# Side-chain swaps in a nanobody against archaeal translation initiation factor 2 subunit beta

The surface this nanobody covers on archaeal translation initiation factor 2 subunit beta is built from two helical stretches, a little strand and the neighbouring loops. It mixes aromatic and aliphatic side chains with lysines and glutamates.

Target sequence: MDDSRYEMLLQRLYSKIPARSEKGAFRLEIPQPDVVWSGNRTILRNFDDYPKILRRDPEKLLLFLAKEIGTSANIVNEKAFFVGKWESTIFHSLLQKYIKEYVVCPVCNSPDTRVEKVKRLVFLTCEACGARSPIKGKFV

Starting nanobody (VHH) sequence: QLQLVESGGGLVQAGGSLRLSCTASGSYTIMGWFRQGPGKEREFVAYIFIRRGTTYYADSVKGRFTISRDNAKNTLYLQMNSLKSEDTAVYYCAAMSTGIPEGKVWGKGTRVTVSS

Structure prediction before any mutation:
């Protein structure tokens, strides 16, 4: 009975952890970027999905995307607006990179992590394995 | 004012390698390679994000192709290894920045033919 209950709790935990797809690569599925152009601007209409899925600060995620692209950006009504015409593949590429660098635990590769800020130090705390790893705080 | 000139295309046997070059004039924030196979639409191959050097690849080429850039020569490269017949296409260099009205500037393309 206790072993069966323990196994059921483990199954619930593993069902929430994305399966690994390639030799150490994570397999967190993110929504396809929903991109439209309006004049010389790009609107990422489903932007708000990404900070919610990743449990990250929307303004910090936006800063990462803008700096990587080399453009100006802002959030209006949960949508992100970028100067210039950028395709959805650019956003998908950068979101995958953000996940790898700022979300995935470097110890166990789980994406189930949170950011803890203590004074000037920033840590990635893994909910799956309990590791605390220092990270750069500019984009978190 | 931005110009892109590709070179390095040619005929190669399956399993072989080629290195494409793209010389650029001007400044941009993202460069990439695209390709268009016979009867197909132009498709993404790889990006390089200039500021941090971040790279990203289409799944079909990941592990076989490597994008890189020589900042001193303002030259973009695509190293293509383990070539397959499916890689036969015209390969285009592209550059992107906020000041490009159509989103991208394209090179003329360089033809790559992979024979069995």
């Amino acid at each position: 009975m206790d072993d069966s209950r323990y196994e059921m709790l483990l199954q619930r935990l593993y069902s929430k952890i994305p399966a690994r797809s390639e030799k150490g690569a994570f397999r967190l599925e993110i929504p396809q970027p929903d991109v439209v152009w309006s004049g010389n601007r790009t609107i990422l209409r489903n932007f708000d999905d990404y900070p919610k899925i990743l449990r990250r600060d929307p303004e910090k995620l936006l800063l990462f995307l803008a700096k990587e692209i080399g453009t100006s950006a802002n959030i209006v009504n949960e949508k992100a607006f970028f100067v210039g015409k950028w395709e959805s593949t650019i956003f998908h590429s950068l979101l995958q990179k953000y996940i790898k660098e700022y979300v995935v635990c470097p110890v166990c590769n789980s994406p189930d992590t949170r950011v803890e800020k203590v004074k000037r130090l920033v840590f990635l705390t893994c909910e799956a394995c309990g590791a605390r790893s220092p990270i750069k705080g500019k984009f978190v | 004012q931005l110009q892109l000139v590709e070179s390095g295309g040619g005929l190669v046997q399956a399993g072989g390698s080629l290195r494409l070059s793209c010389t650029a004039s001007g400044s941009y924030t993202i460069m990439g390679w695209f390709r268009q196979g016979p009867g197909k639409e132009r498709e993404f191959v790889a990006y390089i994000f200039i500021r941090r050097g971040t790279t990203y690849y289409a799944d079909s080429v990941k592990g076989r192709f490597t994008i890189s850039r020589d900042n001193a020569k303002n030259t973009l490269y695509l190293q293509m290894n383990s070539l397959k017949s499916e890689d036969t296409a015209v390969y285009y260099c592209a550059a992107m920045s906020t000041g490009i009205p159509e989103g991208k500037v394209w090179g003329k393309g360089t033809r790559v033919t992979v024979s069995s």

Residues are numbered sequentially along each chain, without an antibody numbering scheme. Every structure and effect described here is computed rather than measured. Each round makes one or more swaps in the current lead, the best binder so far, and is judged against it.

1. Should T29G and Y47L be adopted, the target is predicted to be held far more weakly. In the starting design, binder Thr29 hydrogen-bonds to the backbone of target Ile69, while binder Tyr47 hydrogen-bonds to target Thr89 and rests against Thr89 and Ile90. Neither glycine nor leucine offers a hydroxyl, which may explain the loss. The variant cannot be placed reliably, however, and neither swap can be blamed alone. The starting design remains the lead.

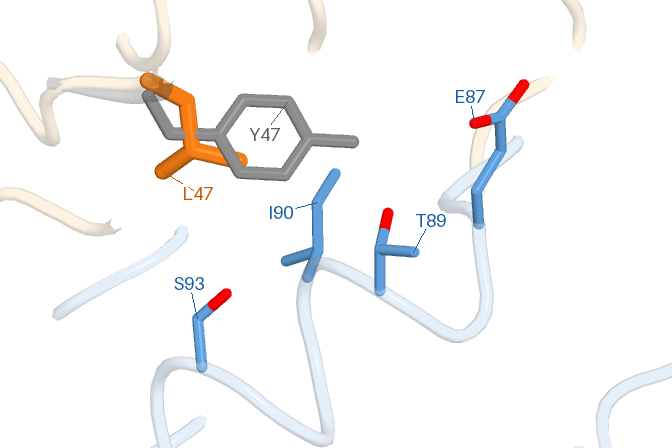
Y47L laid onto the earlier pose, with the old side chain gray, the new one orange, and target Glu87, Thr89, Ile90 and Ser93 blue. Dashes in these pictures mark polar contacts in a single prediction; only those that persist from model to model count as bonds in the text.

2. The swap F49I is predicted to underperform the current lead by a wide margin. Binder Phe49 lies against Ile90 and Leu94, a nonpolar patch on a target helix. Isoleucine is also hydrophobic, but it is shorter and branches near the backbone. No dependable complex emerges, so it is only an inference that the patch needs the reach and flat face of a ring.

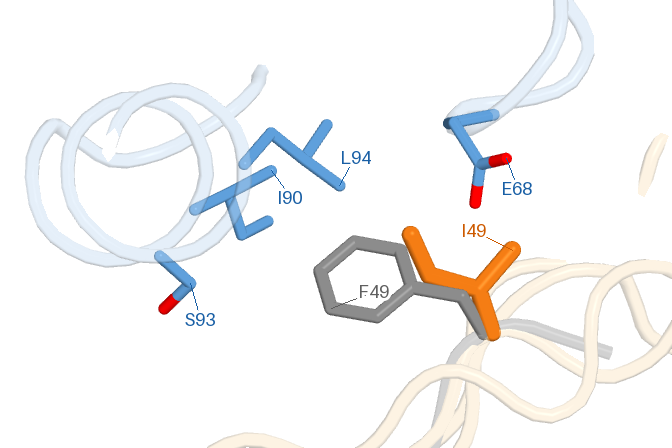
F49I laid onto the earlier pose, near target Glu68, Ile90, Ser93 and Leu94.

3. Carrying T29L and G103K, the binder is greatly impaired in predicted binding. Leucine cannot reproduce the hydrogen bond from binder Thr29 to the backbone of target Ile69. Binder Gly103 only grazes target Lys85, and a lysine there could bring two positive charges together. Either change might be responsible, and the variant's position on the target is too uncertain to tell.

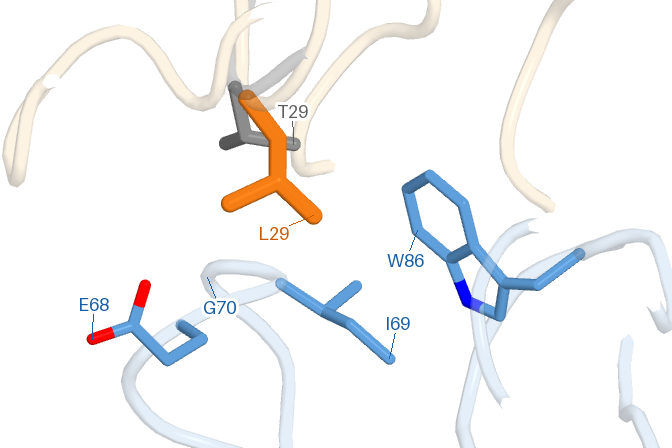
T29L laid onto the earlier pose, near target Glu68, Ile69, Gly70 and Trp86.

4. Should T54Y be adopted, the target is expected to be held far more tightly. Binder Thr54 hydrogen-bonds to target Glu68 and touches Lys97. Tyrosine reaches further, lying against target Phe64, Glu68, Lys97 and Glu101 and hydrogen-bonding to Glu101. Lysine and glutamate have nonpolar stems beneath their charged tips, so a ring ending in a hydroxyl plausibly suits them. Elsewhere, binder Ile30 loses contact with target Ile69, and binder Thr98 loses its backbone hydrogen bond to target Asn40. The Tyr54 variant becomes the current lead.

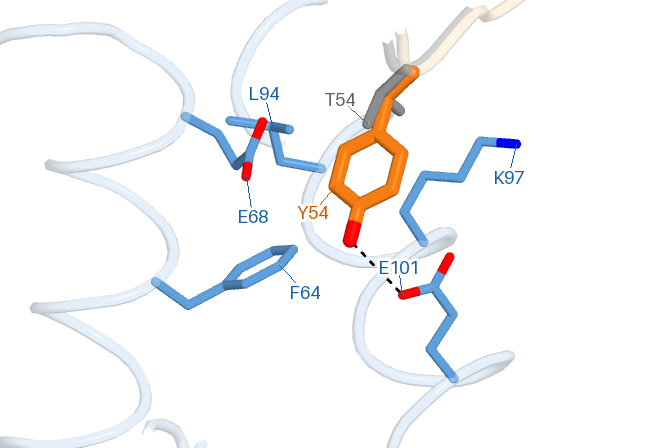
T54Y among target Phe64, Glu68, Leu94, Lys97 and Glu101.

5. With M96A, the design's predicted standing falls far below the current lead. Binder Met96 only brushes target Trp86 and Ile90. Alanine sits against Trp86 alone, and binder Tyr47 gains a hydrogen bond to target Glu87. These contacts do not explain so large a drop, though the shorter side chain may leave poorly filled space.

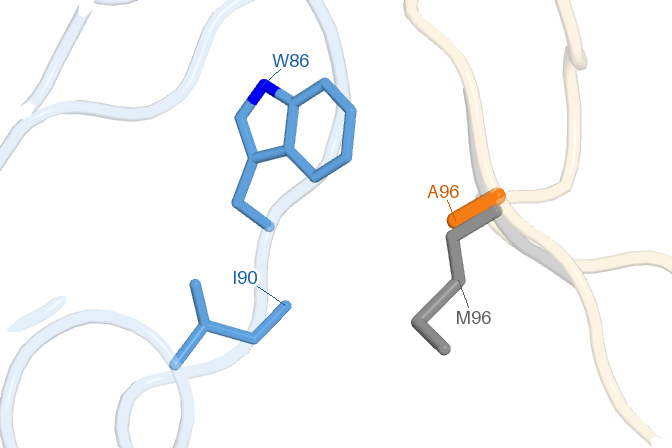
M96A beside target Trp86 and Ile90.

6. Carrying F49V, the binder is severely impaired in modelled binding. In the current lead, binder Phe49 covers target Ile90, Ser93 and Leu94, whereas the valine variant finds no trustworthy placement. Valine is smaller still than isoleucine, and together the two results suggest that hydrophobic character alone is not enough here.

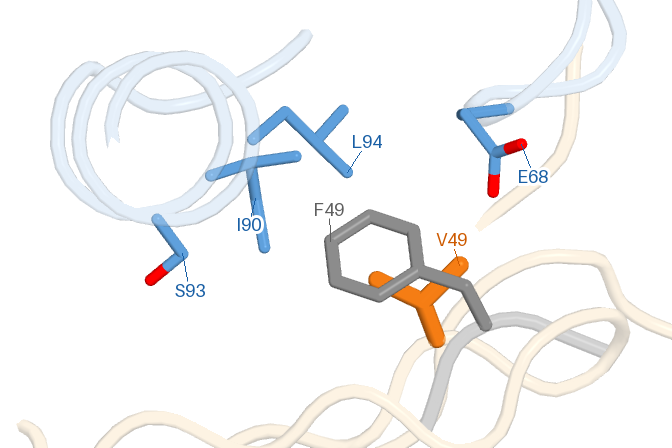
F49V beside target Glu68, Ile90, Ser93 and Leu94.

7. Should Y54A be adopted, the predicted hold on the target becomes far weaker. Binder Tyr54 spans target Phe64, Glu68, Lys97 and Glu101, with a hydrogen bond to the last. Alanine removes both ring and hydroxyl, and the binding mode becomes uncertain. This swap cannot show which of the two features matters more.

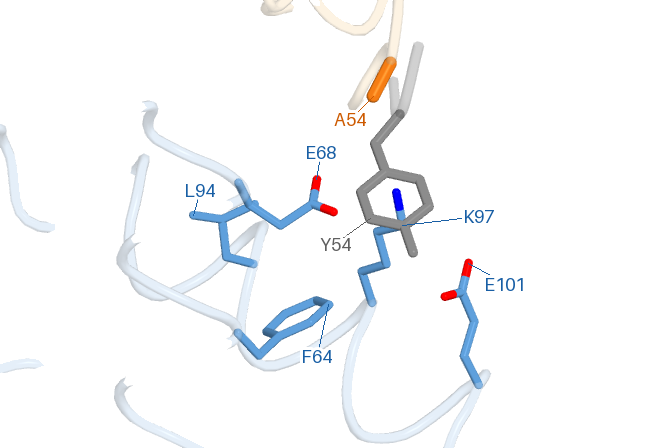
Y54A among target Phe64, Glu68, Leu94, Lys97 and Glu101.

8. The pair F49Y and Y56S is computed to underperform the current lead heavily. Binder Phe49 meets target Ile90, Ser93 and Leu94, and binder Tyr56 also leans on Ser93. An added hydroxyl at position 49 may be costly to bury against a largely nonpolar patch, while serine at 56 gives up an aromatic surface. With simultaneous swaps and no reliable structure, the cause stays open.

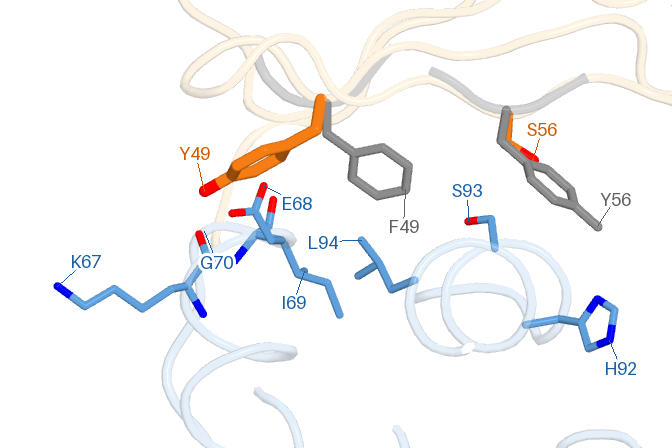
F49Y and Y56S laid onto the earlier pose, near target Lys67, Glu68, Ile69, His92, Ser93 and Leu94.

9. Carrying Y56M, the binder is impaired in predicted binding relative to the current lead. Methionine touches target Ser93 as tyrosine does. Around it, binder Tyr54 picks up target Leu94 and binder Thr98 regains its backbone hydrogen bond to target Asn40, but binder Tyr47 no longer rests on target Thr89. This mixed exchange gives no clear explanation, although a rigid ring may suit the helix surface better than a flexible chain.

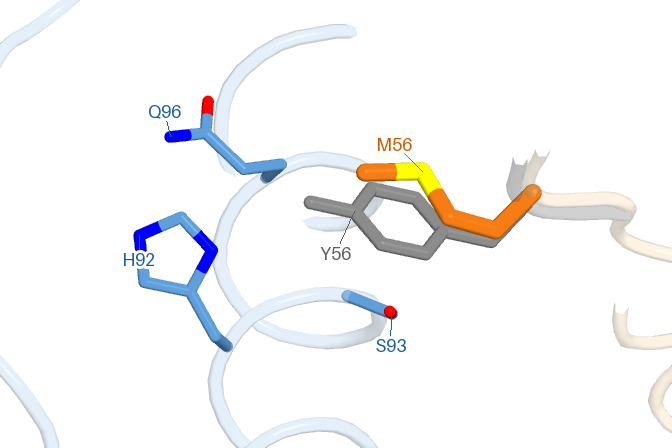
Y56M beside target His92, Ser93 and Gln96.

10. Should P101F be adopted, the target is predicted to be held much more weakly. Binder Pro101 makes a backbone hydrogen bond to Lys85 in a target loop. Phenylalanine could in principle make the same bond, but this variant yields no credible complex. Proline's rigidity may help shape the binder's loop, or the larger ring may simply not fit.

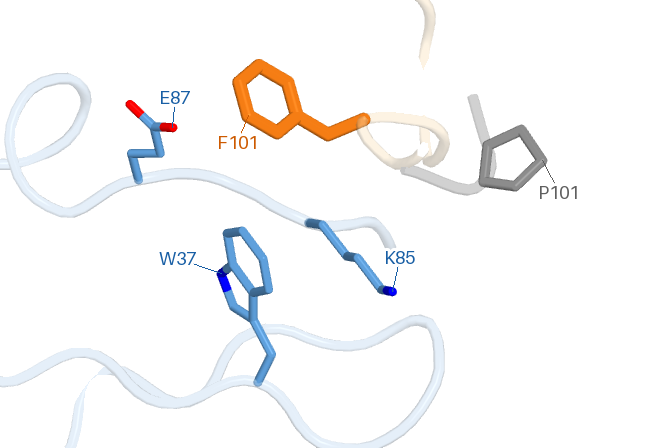
P101F laid onto the earlier pose, near target Trp37, Lys85 and Glu87.

11. The swap T55Y leaves the design behind the current lead in predicted binding. Binder Thr55 forms a backbone hydrogen bond to target Lys97, while tyrosine keeps no consistent contact with the target. The branched threonine may favor a backbone shape that presents this bond, which would let a side-chain swap disturb a main-chain contact.

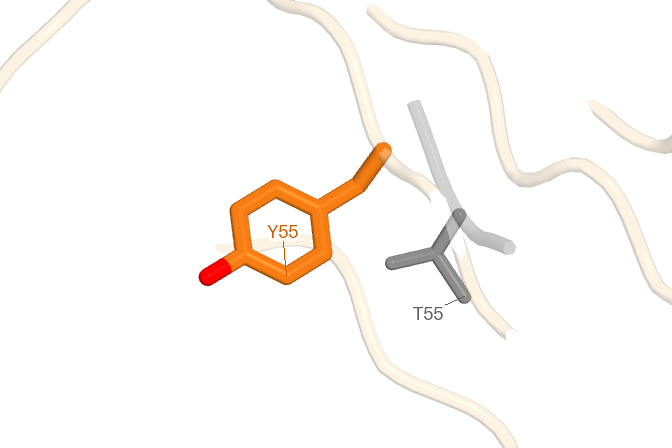
T55Y, with no target residue close enough to be drawn.

12. Carrying R52S and Y54S, the binder is essentially unchanged in predicted binding. Binder Arg52 lies against target Glu68 and forms a salt bridge with it, and Ser52 substitutes a hydrogen bond. Binder Ser54 gives up tyrosine's broad footprint but touches and hydrogen-bonds to target Lys97. Binder Phe49 also loses contact with target Ser93, and binder Arg51 stops resting on target Lys67. Given the result with alanine, a hydroxyl at 54 may preserve part of the interaction, or one swap may offset the other. The current lead keeps Arg52 and Tyr54.

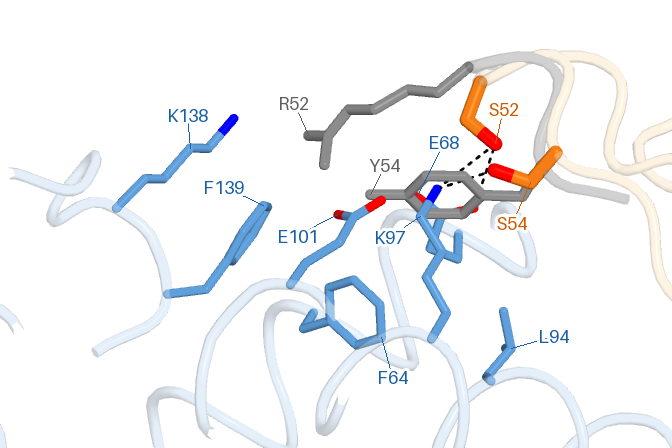
R52S and Y54S near target Phe64, Glu68, Leu94, Lys97, Glu101, Lys138 and Phe139.

13. Should M96W and T98P be adopted, the target is expected to be held more tightly. Where binder Met96 only skims target Trp86 and Ile90, tryptophan settles against both and against Glu87. Binder Thr98 touches target Val83 and Trp86, and proline retains just Trp86. The broad indole may fill space that methionine and alanine leave open, and proline may stiffen the loop, but their contributions cannot be separated. Both swaps join Tyr54 in the current lead.

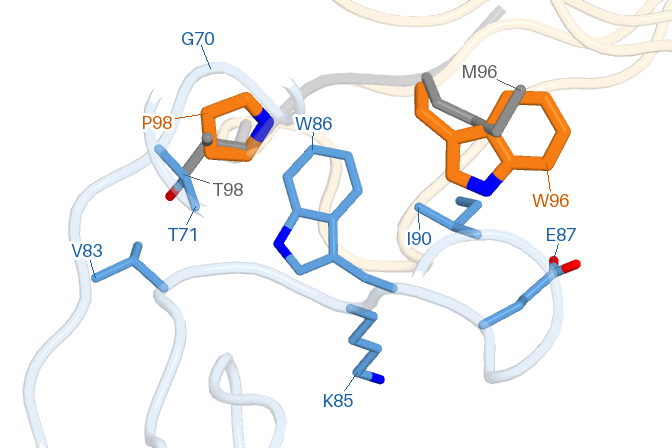
M96W and T98P near target Gly70, Thr71, Val83, Lys85, Trp86, Glu87 and Ile90.

14. The swap R52S, now made alone, is predicted to outperform the current lead. The binder trades its salt bridge to target Glu68 for serine hydrogen bonds to both Glu68 and Lys97. Binder Pro98 also gains contact with target Val83, while binder Phe49 loses target Ser93. A small neutral hydroxyl can partner either charge, whereas arginine may be repelled by the nearby lysine. The gain fits the idea that the swaps in round 12 offset each other. Ser52 is carried forward.

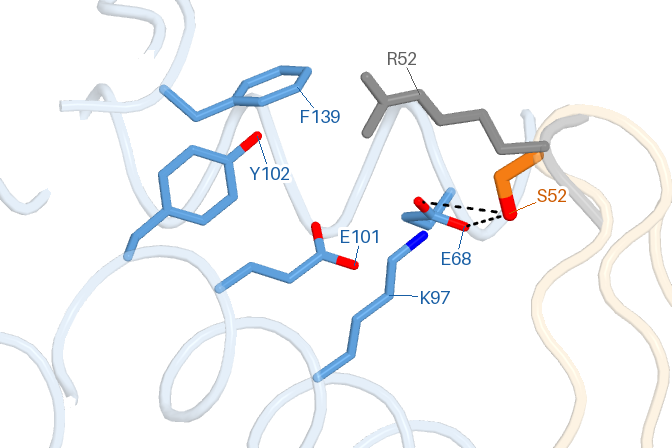
R52S near target Glu68, Lys97, Glu101, Tyr102 and Phe139.

15. Carrying Y54R and Y56F, the binder is greatly impaired in computed binding. In the current lead, binder Tyr54 now lies along target Ser93, Leu94 and Lys97 and hydrogen-bonds to the Ser93 backbone, while binder Tyr56 also touches Ser93. Arginine would put a positive charge near target Lys97, and phenylalanine keeps the ring at 56 but drops its hydroxyl. Repulsion is a plausible cause, but the variant has no dependable pose and neither swap is tested alone.

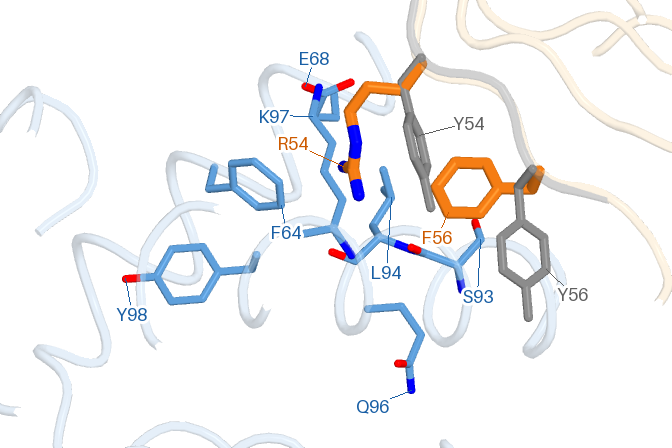
Y54R and Y56F laid onto the earlier pose, near target Phe64, Glu68, Ser93, Leu94, Gln96, Lys97 and Tyr98.

16. Should G103W be adopted, the target is predicted to be held more weakly. Binder Gly103 lightly touches target Lys85, and tryptophan makes no lasting contact in its place. Binder Trp96 loses target Glu87, binder Pro98 loses target Val83, and binder Pro101 loses its backbone hydrogen bond to target Lys85. The loop probably relies on glycine's small size or backbone freedom to position these neighbours, and Gly103 stays.

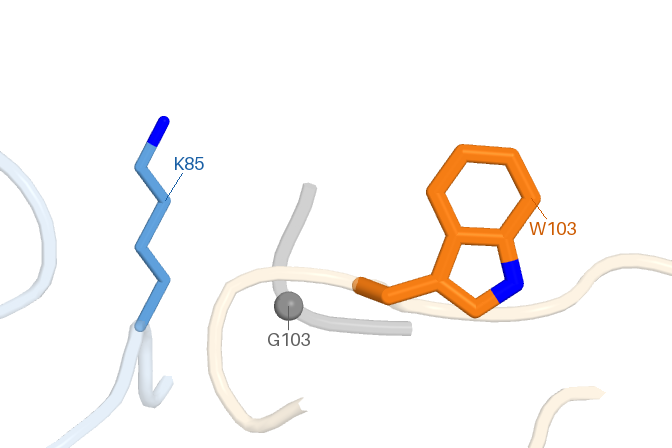
G103W beside target Lys85.

The best design overall is the lead from round 14, carrying R52S, T54Y, M96W and T98P. It is predicted to bind far better than the start, and its interface is modelled with confidence.

Final sequence: QLQLVESGGGLVQAGGSLRLSCTASGSYTIMGWFRQGPGKEREFVAYIFIRSGYTYYADSVKGRFTISRDNAKNTLYLQMNSLKSEDTAVYYCAAWSPGIPEGKVWGKGTRVTVSS

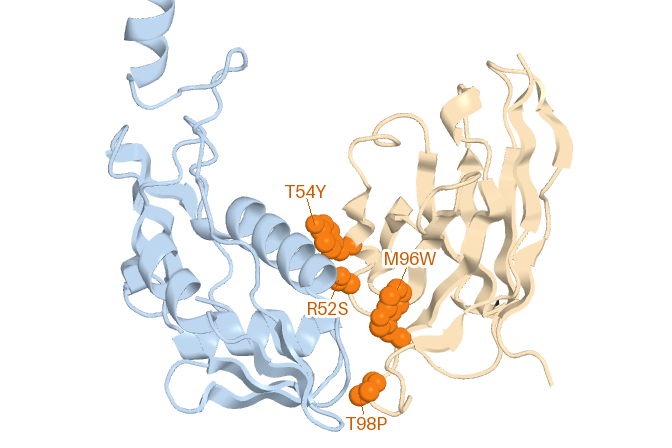
The whole final complex, with the target pale blue, the binder pale orange and the side chains that differ from the start as orange spheres.

Against this target, the predictions favor aromatic side chains on the nonpolar surface: binder Phe49 on target Ile90 and Leu94, binder Tyr54 along target Ser93, Leu94 and Lys97, and binder Trp96, paired with Pro98, around target Trp86. Binder Tyr56 adds a ring against target Ser93. Between target Glu68 and Lys97, they prefer a small neutral serine at binder position 52 to arginine.

The favored design also keeps polar links from binder Thr29 to target Ile69, binder Tyr47 to target Thr89 and binder Pro101 to target Lys85, along with an untested salt bridge from binder Lys104 to target Glu87. In the binder, the predictions argue against branched aliphatic residues at 49, alanine at 54 or 96, methionine at 56, and bulky rings at 55, 101 or 103. Less certainly, they discourage placing positive charge beside the target's lysines.